# Side-chain replacements in a minibinder against biotin synthase

A helix-borne phenylalanine, ringed by binder side chains, marked the site on the radical SAM core domain of Bacillus subtilis biotin synthase. An 81-residue minibinder met this largely helical surface with a helix, loops and strands. All structures and binding outcomes here were computed, not measured.

Target: FYGKKVKLNMIMNAKSGLCPENCGYCSQSAISKAPIESYRMVNKETLLEGAKRAHDLNIGTYCIVASGRGPSNREVDQVVDAVQEIKETYGLKICACLGLLKPEQAKRLKDAGVDRYNHNLNTSQRNHSNITTSHTYDDRVNTVEIAKESGLSPCSGAIIGMKETKQDVIDIAKSLKALDADSIPVNFLHAIDGTPLEGVNELNPLYCLKVLALFRFINPSKEIRISGGR

Starting binder: EEEFTDEEYREAWEILDQVDPDQVPPPGRRGVRRFRSDSGDFTIEITITTSSDDDDDHRIILRVRIVRGGRSVEFVFSARR

The two are predicted to dock like this:
């Protein structure tokens, strides 16, 4: 019966709005014209305040998320220092999502007590070049493998609603199976008024269910989570 | 568990795609359809139920049962209509 209550997650946005990946077709950064607050990595006290809130609310996993291509070693230092104290004080499960990792960074996160690392593939290998030119699909795969090899529980997933074909949906799910991710978050995009994607069909509930069913068919024993609220 | 080919995954998608919004049953009703893969190696049974909860808060429940080699697995999904 373990796991019924621990699927609740709390997200701490530890760094926001400073993504250097401004490719002409990068869906989330290029589409979001709404002002977002930009700030550098929050300090240890802020991370601990979030951990206390997660603890007080009986949250199972505290997720530390930072925008950007990947963490600097200084940013890893800050996360490691905070995680060590969080683990000593509260014993929360910790998930990190900091972007592309190097092997030494992954080991440091694991040694500090990070339990899970989230790094999504987002789309198929075929469709990846439509998202960004500053890193490759293989870079993202390599980060998931680095996390896994360091003993972190790999969490990798997809975004649906970015003009992928039916074959792309299959290819995404198969890639996640090949990575042996422990958890697969699936994000379903909402249509956005006045954006470059204005011609994209809105996702309806039945289509979303079909995608989830296919993901489950391909990954029968993995945790599949819905991100983005449907 | 068992490995499927790309063609088998495409068959599964095409089977799921046969579930049409017009085939969603009215609230309190259900529809059941069974499909066999072209290879005959697996069968997918799809059950769609529409919850008859509140007037304006209906849920679509998709139950997918996959049968291969005498084994079966079942998955249940739901979404607000």
């Amino acid at each position: 019966f373990y796991g019924k209550k621990v699927k609740l997650n709390m997200i701490m946005n530890a760094k926001s709005g400073l993504c250097p990946e401004n490719c002409g077709y990068c869906s989330q950064s290029a589409i979001s014209k709404a002002p977002i607050e930009s700030y550098r990595m929050v300090n240890k006290e802020t991370l601990l305040e979030g951990a206390k809130r997660a603890h007080d609310l009986n949250i199972g996993t505290y997720c530390i998320v930072a925008s950007g291509r990947g963490p600097s070693n200084r940013e890893v230092d800050q996360v490691v220092d905070a995680v060590q104290e969080i683990k000593e004080t509260y014993g929360l499960k910790i998930c990190a999502c900091l972007g592309l990792l190097k092997p030494e960074q992954a080991k440091r996160l694991k040694d500090a007590g990070v339990d899970r690392y989230n790094h999504n593939l987002n789309t198929s290998q075929r469709n990846h070049s439509n998202i960004t030119t500053s890193h490759t699909y293989d870079d993202r795969v390599n980060t998931v493998e680095i996390a896994k090899e360091s003993g972190l529980s790999p969490c990798s997933g997809a975004i649906i609603g970015m003009k992928e074909t039916k074959q792309d949906v299959i290819d995404i799910a198969k890639s996640l199976k090949a990575l042996d991710a422990d958890s697969i978050p699936v994000n379903f995009l909402h249509a956005i008024d006045g954006t470059p994607l204005e011609g994209v069909n809105e996702l309806n509930p039945l289509y979303c269910l079909k995608v989830l069913a296919l993901f489950r068919f391909i990954n029968p024993s993995k945790e599949i989570r819905i991100s983005g609220g449907r | 568990e068992e490995e499927f080919t790309d063609e088998e995954y495409r068959e599964a998608w095409e089977i799921l795609d046969q579930v049409d919004p017009d085939q969603v049953p009215p609230p309190g009703r259900r529809g059941v359809r069974r499909f066999r893969s072209d290879s005959g190696d697996f069968t997918i049974e799809i059950t769609i139920t529409t919850s008859s909860d509140d007037d304006d808060d209906h849920r679509i429940i998709l139950r997918v049962r996959i049968v291969r080699g005498g084994r079966s697995v079942e998955f249940v999904f739901s979404a607000r209509r």

Each variant carried one replacement in the binder and was compared with the parent sequence, the best design up to that point.

## 1. Y to F at position 9

Carrying Y to F at position 9, the modelled complex appeared less stable than the parent's. Helical Y9 had rested against target I170, K174, F217 and I218, whereas the variant could not be placed reliably. The hydroxyl may have mattered, although those contacts did not show how.

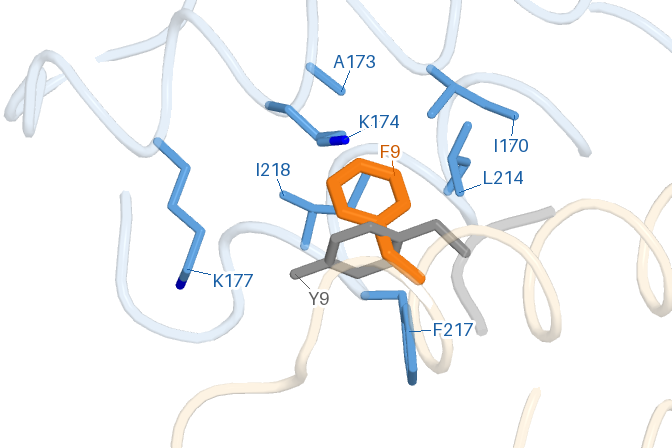
Y to F at position 9 near target I170, K174, F217 and I218, with the old side chain gray, the new one orange and target residues blue. The close-ups each come from a single predicted structure, whose polar contacts are dashed; only those that persist from model to model count as bonds in the text.

## 2. E to S at position 2

With E to S at position 2, the complex was predicted to be about as stable as before. This loop glutamate had only grazed target K177, and serine made no lasting contact, suggesting that the charge contributed little.

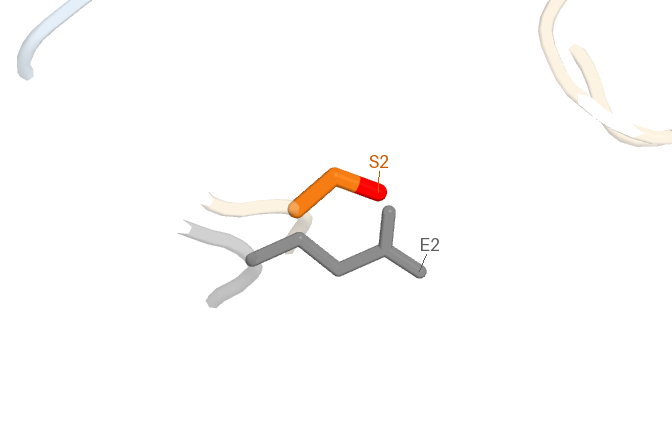
E to S at position 2, with no target residue near enough to draw.

## 3. R to M at position 81

R to M at position 81 gave a binder predicted to be about as effective as the parent sequence. The terminal arginine had only brushed target P205, and methionine found no steady partner.

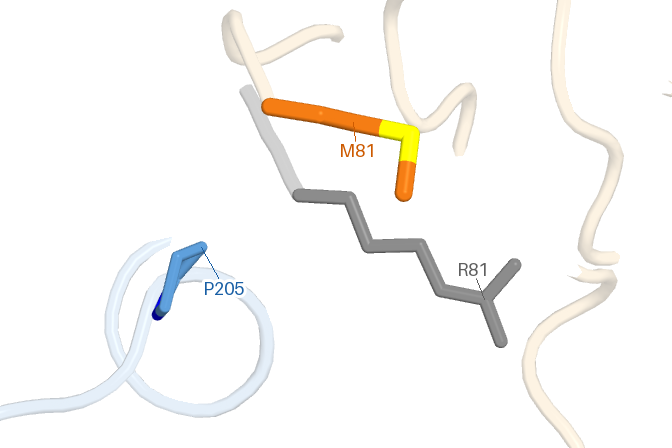
R to M at position 81 beside target P205.

## 4. F to Y at position 4

If tested, F to Y at position 4 was expected to come out ahead of the parent sequence. Both rings lay against target F217 from this loop position. Elsewhere, binder E3 gained a salt bridge with target K177, and binder L16 met target K210. With no hydroxyl contact evident, the benefit may have been indirect. Y4 was carried forward.

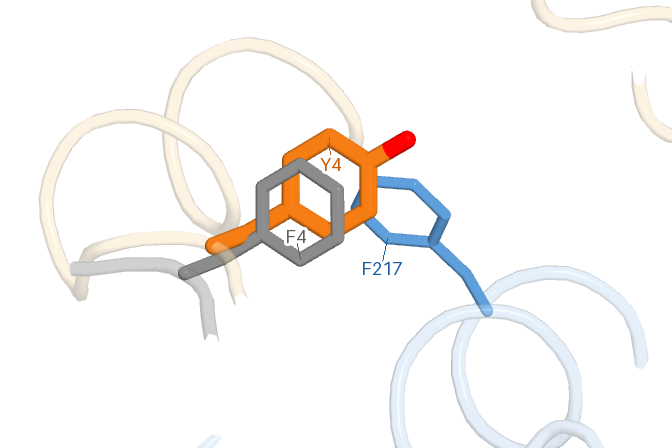
F to Y at position 4 beside target F217.

## 5. P to D at position 21

Carrying P to D at position 21, the modelled complex appeared more stable. The loop proline had skimmed target L206, whereas aspartate hydrogen-bonded to target N204, whose amide suits a carboxylate. Binder W13 also gained contact with target V169 and a hydrogen bond to the backbone of target K166. D21 was retained.

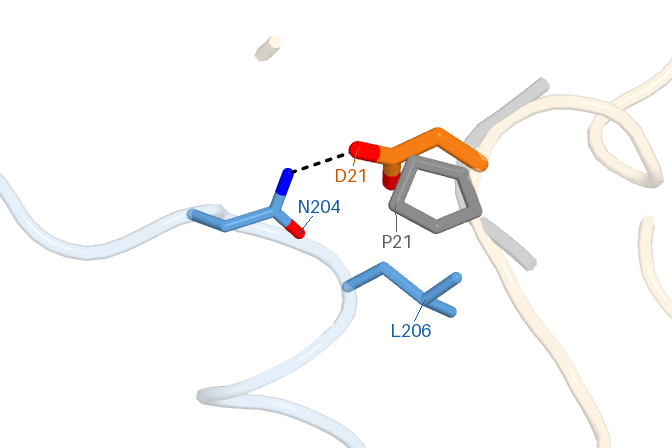
P to D at position 21 beside target N204 and L206.

## 6. D to M at position 21

Once the binder acquired D to M at position 21, the complex was predicted to be less stable. Methionine leaned on target L206 but lost the hydrogen bond to target N204, and binder F77 reached target L209. Like proline, it suggested that nonpolar contact here was worth less than the polar bond.

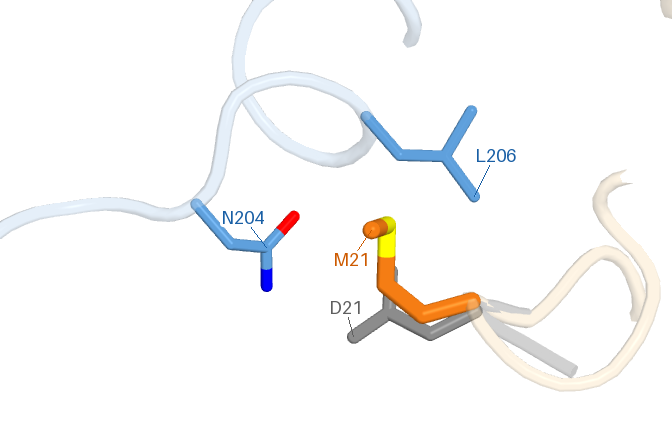
D to M at position 21 beside target N204 and L206.

## 7. Y to T at position 4

Y to T at position 4 gave a far weaker predicted binder. Tyrosine had covered target F217, and the variant had no dependable binding pose. Threonine retained a hydroxyl but lacked the ring common to phenylalanine and tyrosine, implying that the aromatic surface mattered.

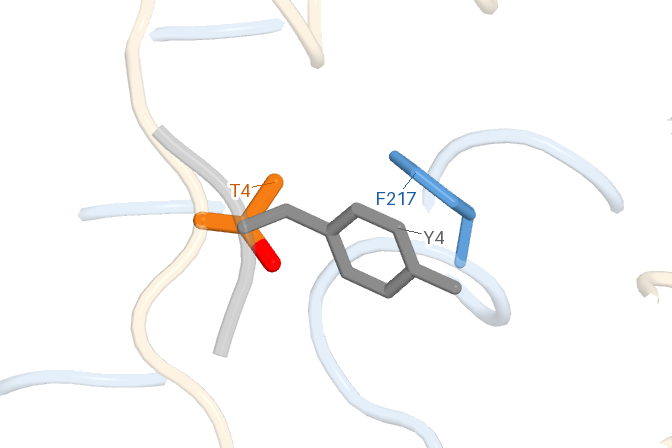
Y to T at position 4 beside target F217.

## 8. D to E at position 17

D to E at position 17 was expected to fall behind the parent sequence. Glutamate kept this helical position's salt bridge with target K166 and also lay along that lysine, while binder D6 added packing against target K174. However, binder W13 lost target V169 and its backbone hydrogen bond to K166, and binder L16 lost target L214. The longer side chain may have displaced the helix.

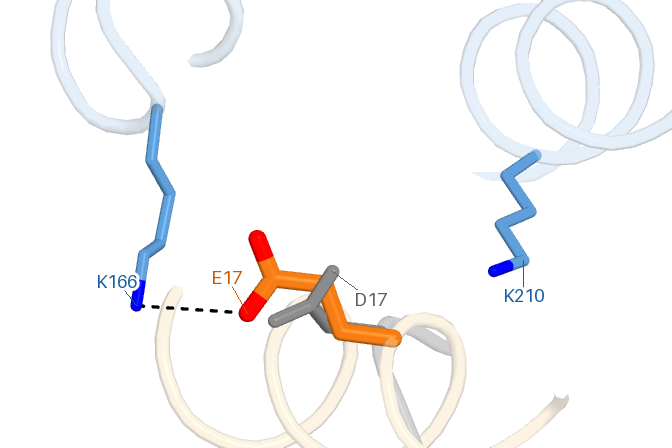
D to E at position 17 beside target K166 and K210.

## 9. D to P at position 17

Carrying D to P at position 17, the modelled complex appeared much less stable, and its arrangement was uncertain. Proline could not replace the salt bridge with target K166 and, lacking a backbone amide hydrogen, may also have distorted the helix.

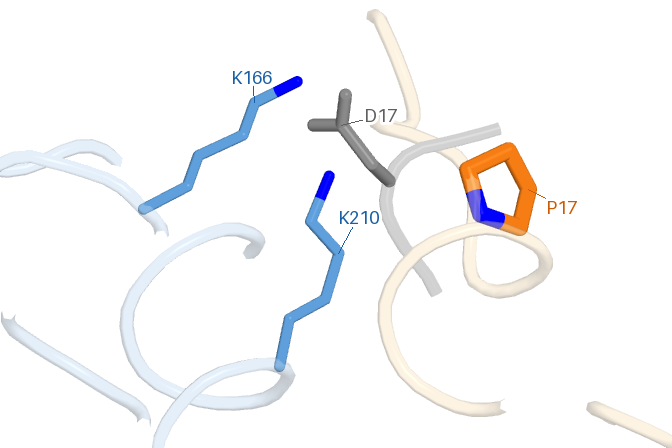
D to P at position 17, laid onto the parent's pose beside target K166 and K210.

## 10. A to I at position 79

With A to I at position 79, the complex was predicted to be far more stable. From the binder's last strand, alanine had contacted only target L209; isoleucine also reached F188, P205, C208, I226 and R230. This branched side chain, well suited to strands, apparently filled a mostly hydrophobic pocket. Binder Y9, F75 and F77 gained contacts with target I170, A213 and I224, respectively. I79 joined the parent sequence.

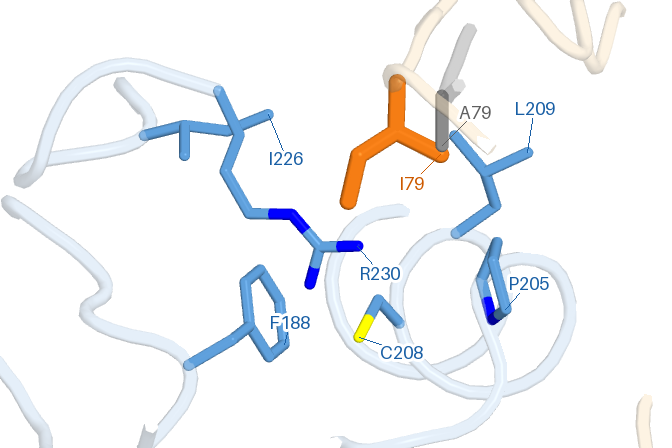
A to I at position 79 among target F188, P205, C208, L209, I226 and R230.

## 11. E to D at position 14

E to D at position 14 gave a binder of roughly unchanged predicted strength. Either acid bridged from the helix to target K166, so length seemed less important than at position 17. Binder I79 lost target F188 without evident cost.

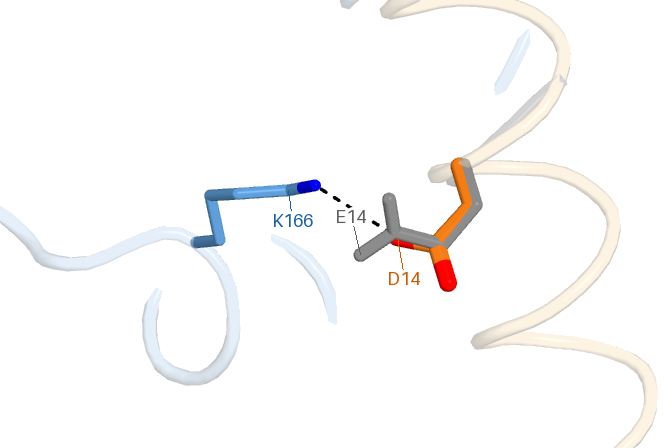
E to D at position 14 beside target K166.

## 12. F to A at position 77

If tested, F to A at position 77 was expected to trail the parent sequence. The ring had extended from its strand to target L212, A213, R216 and I224; alanine merely grazed target L209. Binder L16, F42 and I79 lost contacts too. New contacts from binder V73 and F75 to target P220 and L212, respectively, apparently could not compensate for the missing bulk.

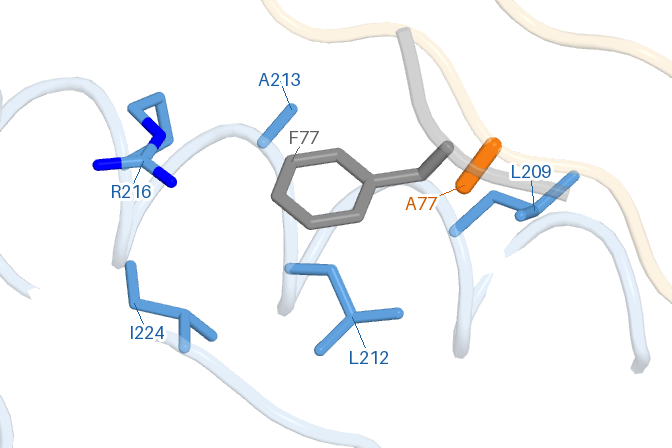
F to A at position 77 among target L209, L212, A213, R216 and I224.

## 13. D to G at position 20

Carrying D to G at position 20, the modelled complex appeared about as stable as the parent's. Both loop residues made only glancing contact with target L206. The salt bridge from binder E14 to target K166 disappeared, suggesting that it was dispensable.

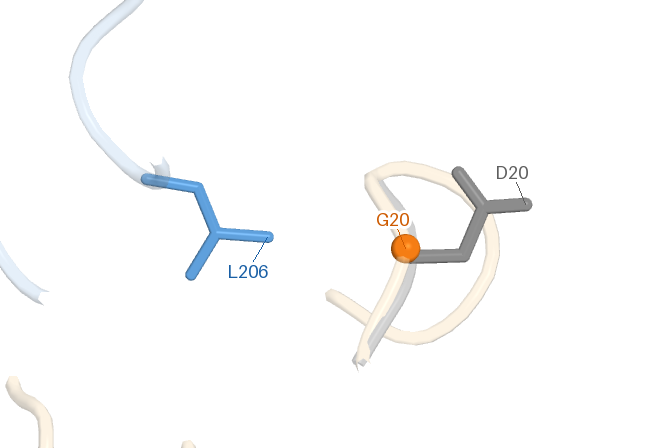
D to G at position 20 beside target L206.

## 14. V to I at position 24

With V to I at position 24, predicted stability remained about the same. The larger loop residue settled against target L206, which valine had scarcely reached, while binder I79 lost target F188. As at position 21, covering L206 brought no evident net benefit.

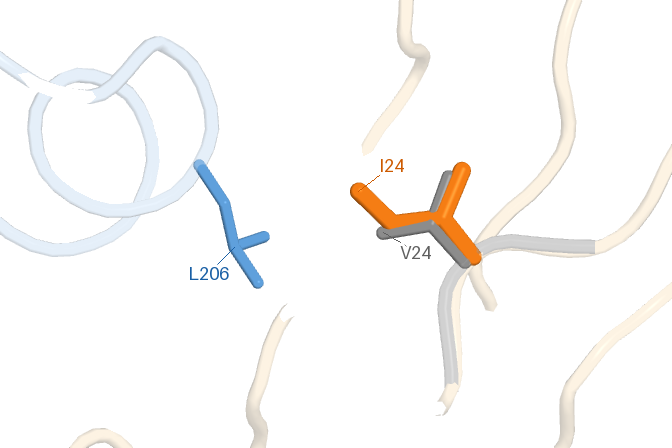
V to I at position 24 beside target L206.

## 15. W to V at position 13

W to V at position 13 gave a much weaker predicted binder. From the helix, tryptophan had spanned target K166, V169, I170, Y207, K210, V211 and L214 and hydrogen-bonded to the K166 backbone. Valine kept only I170, and binder Y9, E14 and F75 also lost contacts. Despite new contacts from binder D17 and V19, the large indole and its hydrogen-bond donor seemed hard to replace.

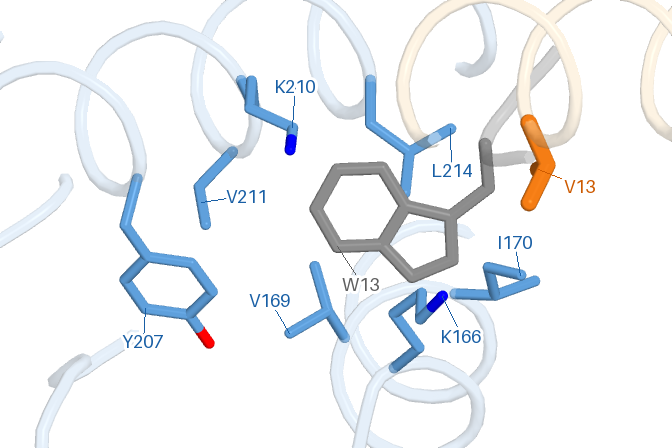
W to V at position 13 among target K166, V169, I170, Y207, K210, V211 and L214.

## 16. L to A at position 16

L to A at position 16 was expected to fall far behind the parent sequence. Alanine preserved this helical position's packing and backbone hydrogen bond with target K210 but no longer reached target A213 or L214. Binder E3 lost its salt bridge, and binder W13 lost its hydrogen bond and contact with target I170. Removing leucine's bulk probably loosened the surrounding interface.

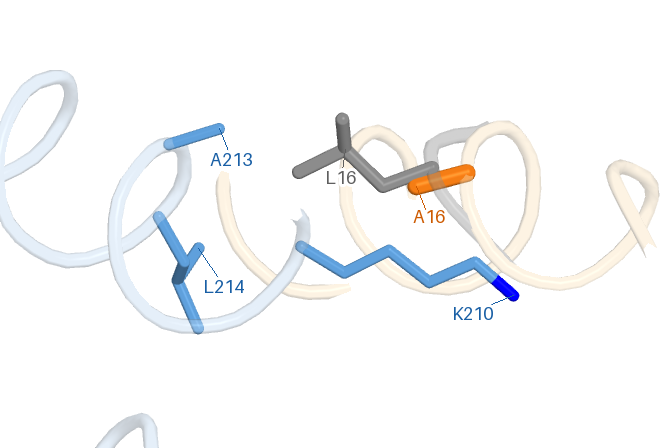
L to A at position 16 beside target K210, A213 and L214.

## What the predictions favored

The best design combined Y4, D21 and I79. It had a confidently modelled interface and was predicted to bind far better than the starting binder.

Final binder: EEEYTDEEYREAWEILDQVDDDQVPPPGRRGVRRFRSDSGDFTIEITITTSSDDDDDHRIILRVRIVRGGRSVEFVFSIRR

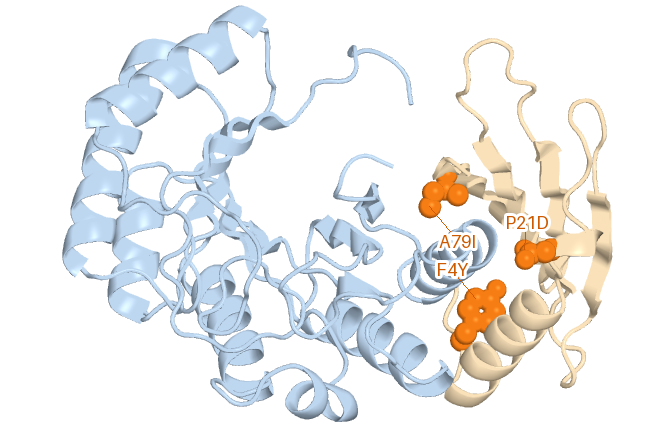
The final complex, with the target pale blue, the binder pale orange and side chains differing from the start as orange spheres.

The predictions favored large hydrophobic binder residues at the core: W13 and L16 around target L214, F77 against target L212 and A213, and I79 in the pocket by target C208 and I226. Near target F217, they preferred tyrosine at binder positions 4 and 9; in the final model, Y9 also hydrogen-bonded to target K177. At the polar edges, they favored aspartate at binder position 17 for target K166 and at position 21 for target N204.

Binder positions 2, 14, 20, 24 and 81 tolerated the replacements tried. The models argued against shrinking the core side chains, removing the ring at position 4 or the hydroxyl at 9, placing glutamate or proline at 17, and trading the hydrogen bond at 21 for nonpolar contact.